Student: The target is a BrnT family toxin from Saprospirales: MPKFEWDDNKNESNQRKHKISFEDASDVFNDEDRLHYVVKRNDETRYVTIGKAFQVFVTVVYTMRELIIRIISARRSSKEERNEYLANKFSKSDDNNE

The starting binder is a nanobody, numbered sequentially like the target: QVQLVESGGGLVQPRGSLRLSCAASGFTGDITMASWYRQAPGKEREMVSTIDVIEDKINYSDSVKGRFTISRDNAKNTVYLHMNSLKPEDTAVYYCNAFLGRRAPWGQGTQVTVSS

The predicted pose of the binder on its target:
């Protein structure tokens, strides 16, 4: 697994607000069906992943510092995000038999 | 179906070279980020190299820096890992993980064995 880092104060506040620790949220990176996006803000690129950490759907915002994943925030995924995840997981197309 | 397929592994002597390939199939977009991982027997899977097309950055772990080179062929939707100066410590199953649109699948892995 990649190495993770975060700001400890943000992890504490994230746990109070969302009841999710960044340590637990990092399990999302084991989900092969996770979705991802890139979000650019000024000169900063941020990444967002939507997937399952253990049995919970989470949305994790992070940056990359070399080979280290820096987690910025983690929350439970919205209904729309969960639906998007499920739609992509089950919308795999088979080869057409022609 | 969107898939990643690794190939190019094998048995090689120390100081030898191999080129691993990670090809995307069922996908018509561009690969925007890809990573090579390896897992040696009894060890955790570790990231050894990344290529980030969006940030235009390539990174290597200290254990492979200077010996391995990651590259991408946009026309073939394929990512490569050129491995030179191979050591017995490089023996592992090598996996790729890549962003294919909104998915980030893993390949099945390819075995690299460096004899001592």
């Amino acid at each position: 697994m990649p190495k993770f880092e975060w700001d400890d104060n943000k992890n504490e506040s994230n746990q109070r607000k969302h009841k999710i620790s960044f340590e637990d949220a990092s399990d999302v990176f084991n989900d092969e069906d996770r979705l991802h996006y890139v979000v650019k803000r000024n000169d900063e690129t941020r990444y967002v992943t939507i997937g399952k950490a253990f049995q919970v759907f989470v949305t994790v915002v992070y940056t990359m510092r070399e080979l280290i994943i820096r987690i910025i925030s983690a929350r439970r995924s919205s209904k729309e995000e969960r639906n998007e995840y499920l739609a992509n997981k089950f919308s795999k197309s088979d080869d057409n038999n022609e | 179906q969107v898939q990643l397929v690794e190939s190019g592994g094998g048995l090689v002597q120390p100081r030898g070279s191999l080129r691993l390939s990670c090809a995307a199939s069922g996908f018509t977009g561009d690969i925007t980020m890809a990573s090579w991982y390896r897992q040696a027997p009894g060890k955790e899977r570790e990231m050894v190299s990344t290529i980030d097309v969006i940030e235009d950055k390539i990174n290597y772990s200290d254990s492979v820096k200077g010996r391995f080179t990651i590259s991408r062929d946009n026309a073939k939707n394929t990512v490569y890992l050129h491995m030179n100066s191979l050591k017995p410590e490089d023996t592992a199953v090598y996996y790729c993980n890549a962003f294919l649109g909104r998915r980030a699948p893993w390949g099945q892995g390819t075995q690299v064995t460096v004899s001592s």

Tutor: All structures and binding effects here are computed predictions, not measurements.

Student: The first step makes R103→T and A104→N in the binder's CDR3. R103 hydrogen-bonds with target H36 and N88 and lies near the like-charged K92, while A104 grazes target E32, R34 and H36. Is this variant a stronger binder?

Tutor: No, it is predicted to be weaker, so the starting design remains our baseline, the best design so far. No reliable pose emerges to explain the loss, and neither substitution can be blamed alone.

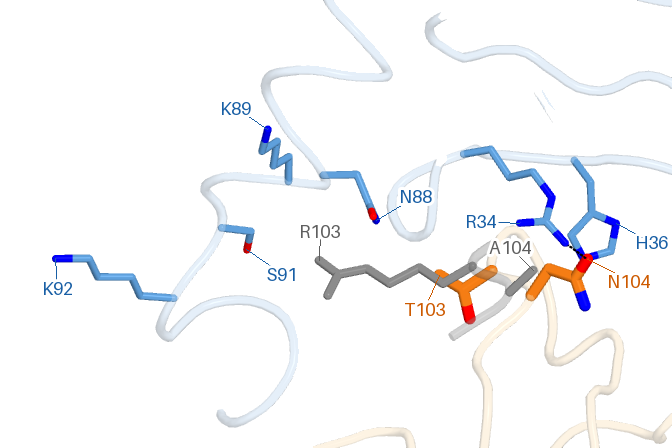
R103→T and A104→N, with old side chains gray, new ones orange, and target residues including H36, N88 and K92 blue. Each close-up shows one of several predicted models, with close polar atoms joined by dashes; some don't hold up in repeat predictions, and the text doesn't count them.

Student: In CDR3, N97 hydrogen-bonds to target R34. Does N97→D weaken or strengthen the association?

Tutor: It weakens it greatly in the prediction. An acid beside an arginine sounds attractive, but the binder can no longer be placed with confidence, so the cause is unclear. Stripping water from the new charge may cost more than pairing repays.

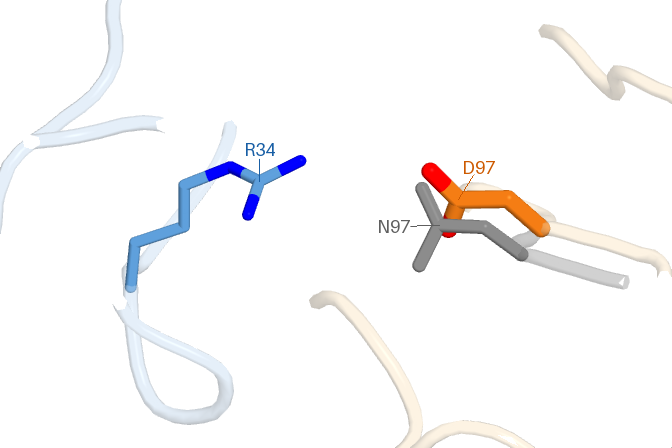
N97→D beside target R34.

Student: In CDR2, I54 rests against target V38. How does I54→V stack up against the baseline?

Tutor: Roughly level in predicted binding, so isoleucine stays. Valine still reaches V38, which suggests that the extra carbon adds little.

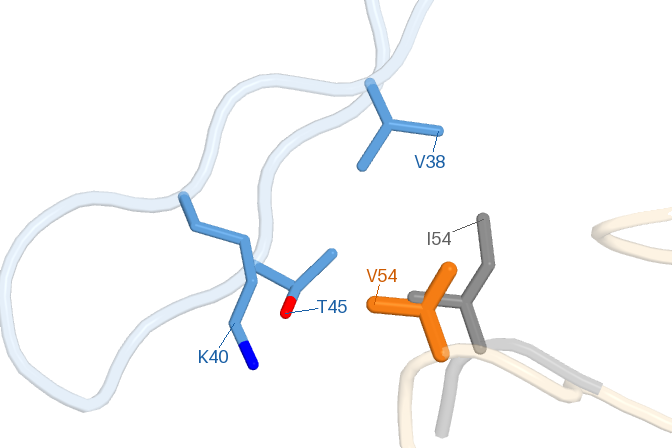
I54→V with target V38, K40 and T45.

Student: The binder's R102, in CDR3, pairs backbone to backbone with target H36, leans on Y37 and forms a salt bridge with E84. Would you expect R102→H to loosen the hold?

Tutor: No, the modelled hold is about the same, and arginine stays. Histidine loses the salt bridge, keeps the other contacts and adds a hydrogen bond to the H36 backbone. Either the bridge matters little or the new bond compensates.

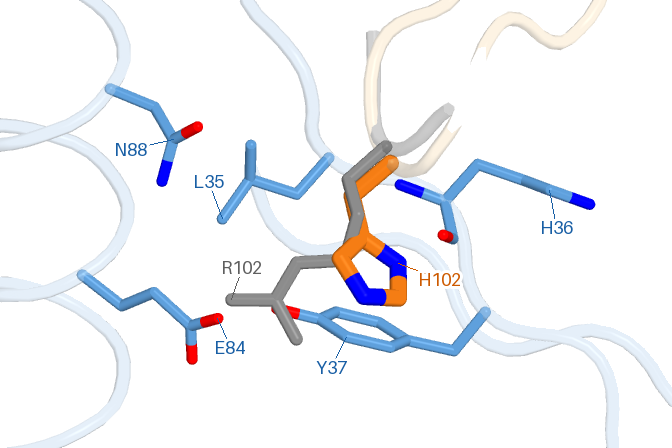
R102→H with target H36, Y37 and E84.

Student: Does R102→Y, replacing that same arginine beside target H36, Y37 and E84, improve binding?

Tutor: No, it makes predicted binding worse and leaves the pose uncertain. Since histidine manages without the salt bridge, tyrosine's larger ring is a likelier problem than the missing charge.

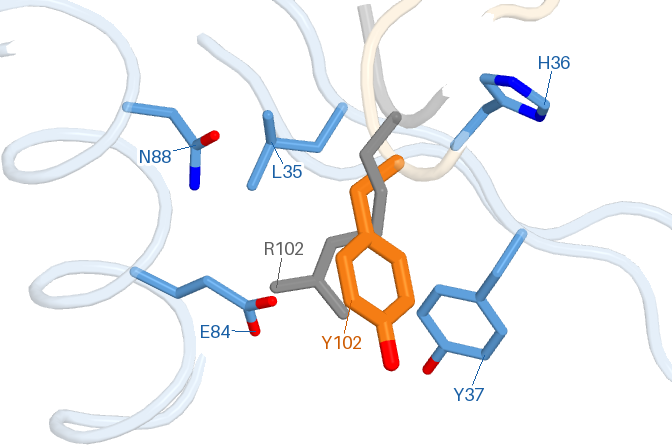
R102→Y with target H36, Y37 and E84.

Student: In CDR2, D52 hydrogen-bonds to target Y47. Would D52→Q make a stronger or a weaker candidate?

Tutor: Stronger, the prediction suggests, and it becomes the baseline. Glutamine keeps the bond to Y47 and also touches target M64. A longer, uncharged side chain probably suits these largely nonpolar neighbours while still offering a polar tip.

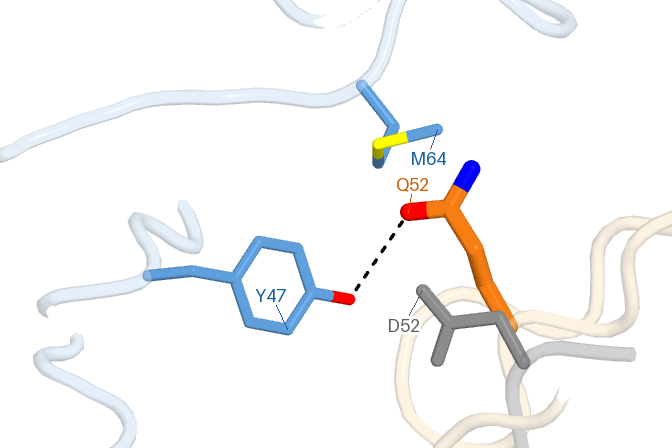
D52→Q with target Y47 and M64.

Student: In this baseline, F99 of CDR3 sits against target H36 and Y47. Is the F99→L variant a stronger binder?

Tutor: Yes, it is predicted to be far stronger, and L99 is carried forward with Q52. Leucine touches the same residues. Nearby, binder T32 gains contact with target V38, the binder's G101 backbone bonds to H36, and binder R102 shifts from target Y37 to L35. Removing the rigid ring may let the loops settle better against the target's strand.

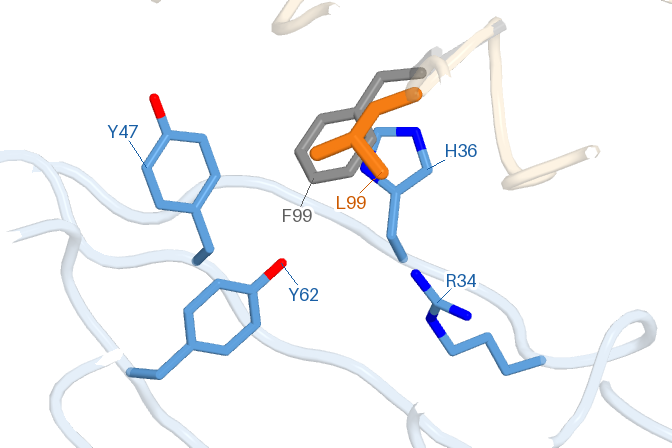
F99→L with target H36, Y47 and Y62.

Student: N59 in CDR2 lies against the target's loop residues E66 and L67. Does N59→I weaken or strengthen the association?

Tutor: It weakens the computed association. Isoleucine keeps both contacts, but binder Q52 loses its bond to target Y47, and binder E55 switches its bond from target T45 to Y47. The harm may come from disturbing this polar network.

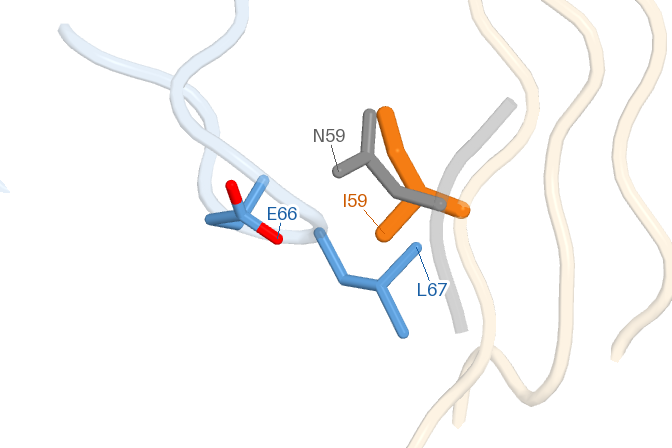
N59→I with target E66 and L67.

Student: The binder's L99 contacts target H36 and Y47. How does L99→V compare with the baseline?

Tutor: Far behind it in predicted binding. Valine touches H36 but not Y47, and binder T32 and M33 lose contact with target V38 and M64, respectively. Valine seems too short to span the site, with effects that spread into CDR1.

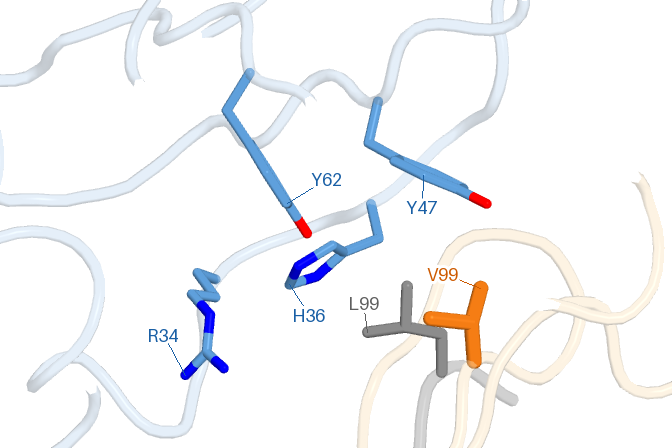
L99→V with target H36, Y47 and Y62.

Student: E55 in CDR2 touches and hydrogen-bonds to target T45, and the backbone of G101 in CDR3 bonds to target H36. Would you expect E55→A with G101→N to loosen the hold?

Tutor: No, the predicted hold is essentially unchanged, and neither is kept. Both hydrogen bonds go, though alanine still touches T45 and binder Q52 gains packing against target Y47. Those bonds may be dispensable, or gains and losses may cancel.

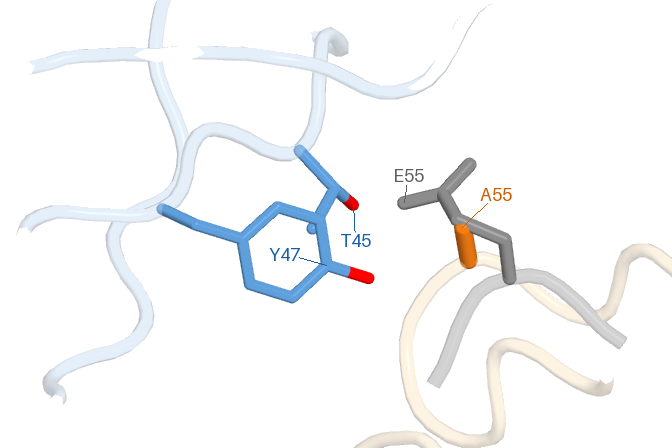
E55→A with target T45 and Y47.

Student: In CDR3, L100 only brushes target H36, while R102 contacts target L35, the H36 backbone and E84. Does L100→W with R102→A improve binding?

Tutor: No, computed binding gets worse. Tryptophan finds no lasting contact, and alanine keeps only the backbone pairing with H36. Losing arginine's side-chain contacts could be responsible, but so could the added bulk, and this step cannot separate them.

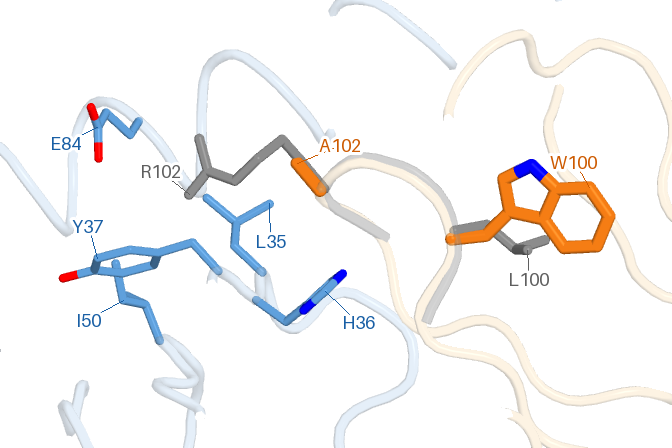
L100→W and R102→A with target L35, H36, Y37 and E84.

Student: Would L99→P, replacing the leucine that meets target H36 and Y47, make a stronger or a weaker candidate?

Tutor: Much weaker, according to the prediction. Proline misses Y47, and binder G101 and R102 each lose a hydrogen bond to H36. Its ring probably both falls short and constrains the loop that runs along the target's strand.

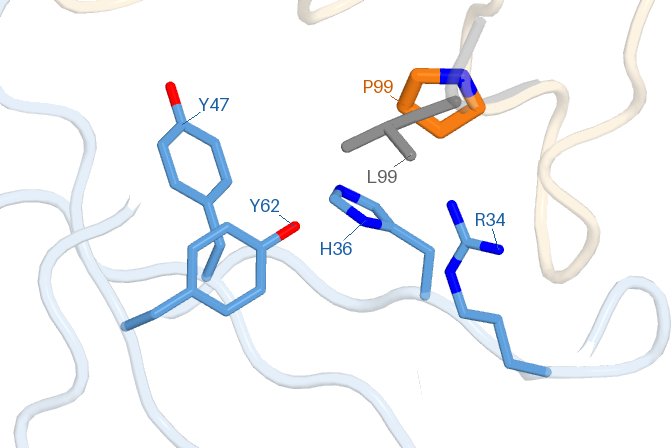
L99→P with target H36, Y47 and Y62.

Student: T32 in CDR1 rests on target H36 and V38, and binder E55 bonds to target T45. Is the variant with T32→D and E55→D a stronger binder?

Tutor: Yes, it is predicted to be stronger, and both join the baseline. D32 keeps its packing and adds a hydrogen bond to H36, while D55 keeps the T45 bond and forms a salt bridge with target K40. The short acids appear well placed for these partners, outweighing some lost CDR3 contacts, but neither can take the credit alone.

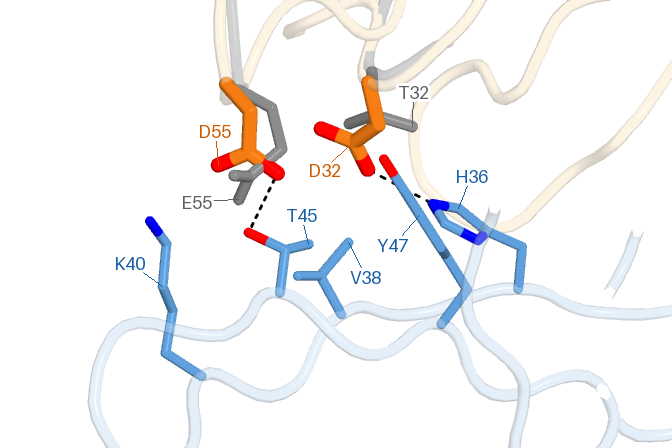
T32→D and E55→D with target H36, V38, K40 and T45.

Student: Binder L99 still lies against target H36 and Y47. Does L99→I weaken or strengthen the association?

Tutor: It weakens it, as modelled. Isoleucine touches both residues, yet binder D32 loses its bond and packing with H36. The size is the same, so branching closer to the backbone may be what unsettles the neighbours.

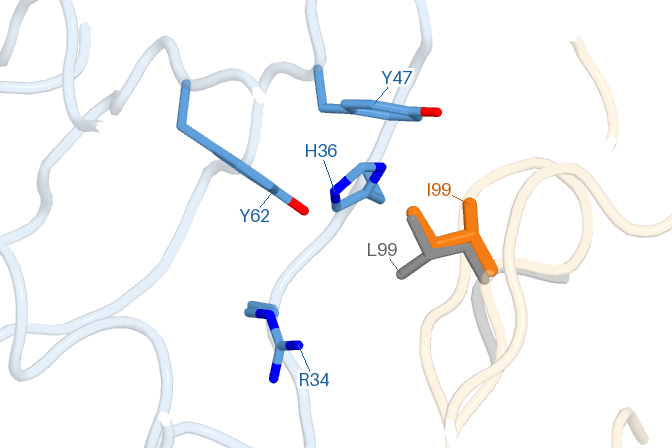
L99→I with target H36, Y47 and Y62.

Student: Binder I54 now touches target V38 and T45. How does I54→L stack up against the baseline?

Tutor: Roughly level in the prediction, so the baseline stands. Leucine keeps V38 and gives up T45. Together with the valine result, this suggests a position that tolerates several aliphatic shapes.

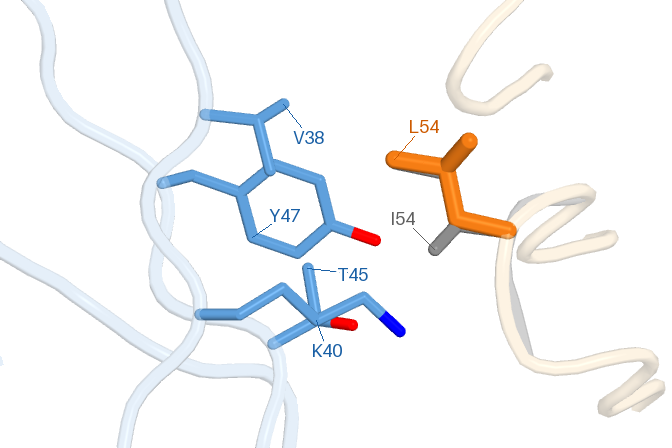
I54→L with target V38, K40 and T45.

Student: Would you expect L99→Y, at the binder's contact with target H36 and Y47, to loosen the hold?

Tutor: Yes, the predicted hold loosens. Tyrosine keeps both contacts and even hydrogen-bonds to target Y62, but binder D32 loses its packing against H36, as does binder A104 against target R34. Like phenylalanine, it may be too bulky for the surrounding residues to fit well.

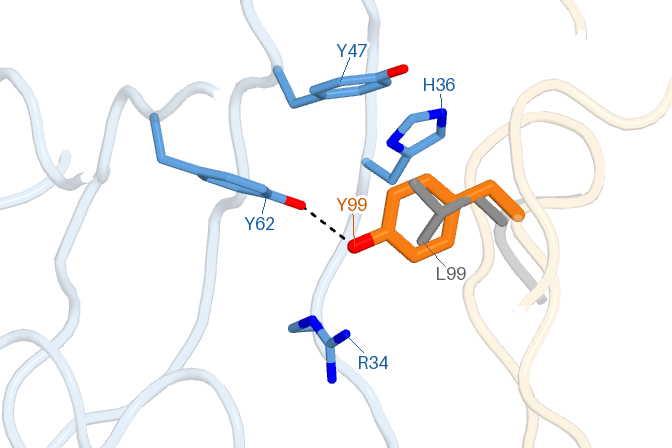
L99→Y with target R34, H36, Y47 and Y62.

Student: Does L99→D, replacing the same leucine against target H36 and Y47, improve binding?

Tutor: No, it makes predicted binding far worse. Aspartate keeps H36 but loses Y47, and other CDR2 and CDR3 contacts slip. A short, charged group is probably a poor match for a site that favors nonpolar packing.

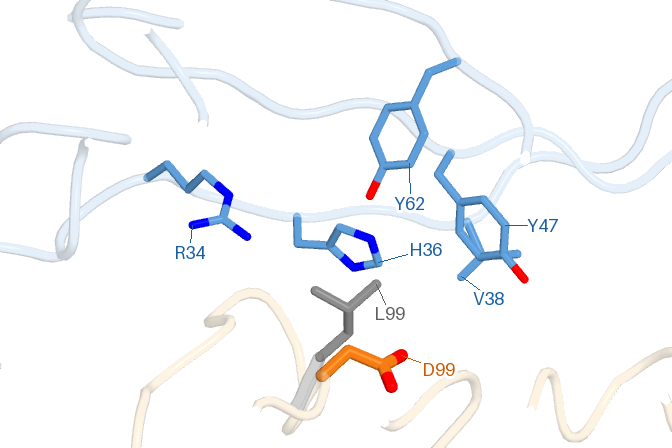
L99→D with target H36, V38 and Y47.

Student: Binder G101 now only skims target H36. Would G101→N alone make a stronger or a weaker candidate?

Tutor: Neither; it is predicted to be about equivalent, so glycine stays. Asparagine lightly touches target H36 and Y37, while binder R102 and R103 exchange some hydrogen bonds for others. The added side chain seems to contribute little.

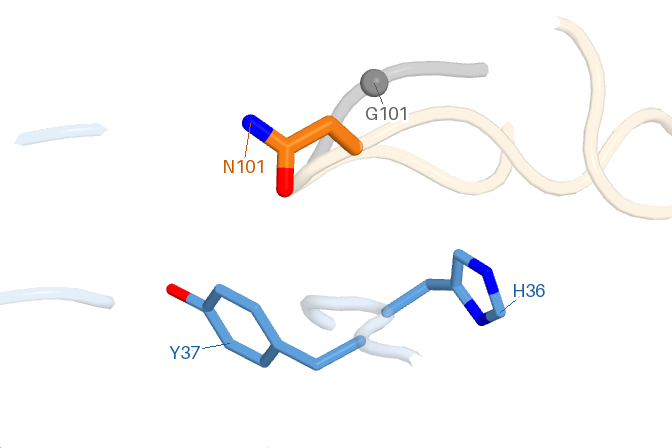
G101→N with target H36 and Y37.

Student: Which design comes out best overall?

Tutor: The one carrying T32→D, D52→Q, E55→D and F99→L. It has a confidently modelled interface and is predicted to bind far better than the start.

Its sequence is: QVQLVESGGGLVQPRGSLRLSCAASGFTGDIDMASWYRQAPGKEREMVSTIQVIDDKINYSDSVKGRFTISRDNAKNTVYLHMNSLKPEDTAVYYCNALLGRRAPWGQGTQVTVSS

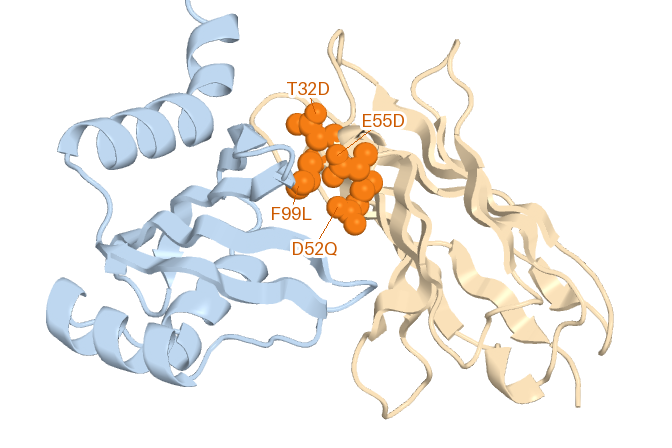
The final complex, with the target pale blue, the binder pale orange and the side chains that differ from the start as orange spheres.

Student: What does this target want from a binder?

Tutor: The predictions favor a close fit to the target's strands around H36, V38 and Y47. Binder position 99 is especially selective, with leucine the best residue tried. Aromatic rings and isoleucine do worse, and valine, proline and aspartate, which all miss Y47, do far worse.

Around it, they favor glutamine at binder position 52, against target Y47 and M64, and aspartates at 32 and 55, tested only together, facing target H36, K40 and T45. Binder position 102 pairs with the target's H36 backbone and accepts arginine or histidine, while 54 accepts isoleucine, valine or leucine. The binder's M33, M47 and T50 cover target Y47, M64 and L67, and its framework R45 and W106 meet target M1 and E32, though no step tests these.

The predictions argue against aspartate at binder position 97, isoleucine at 59 and tyrosine at 102, and against the paired substitutions R103→T with A104→N and L100→W with R102→A. They favor side chains that fit alongside their neighbours over those that merely offer another bond or more nonpolar surface.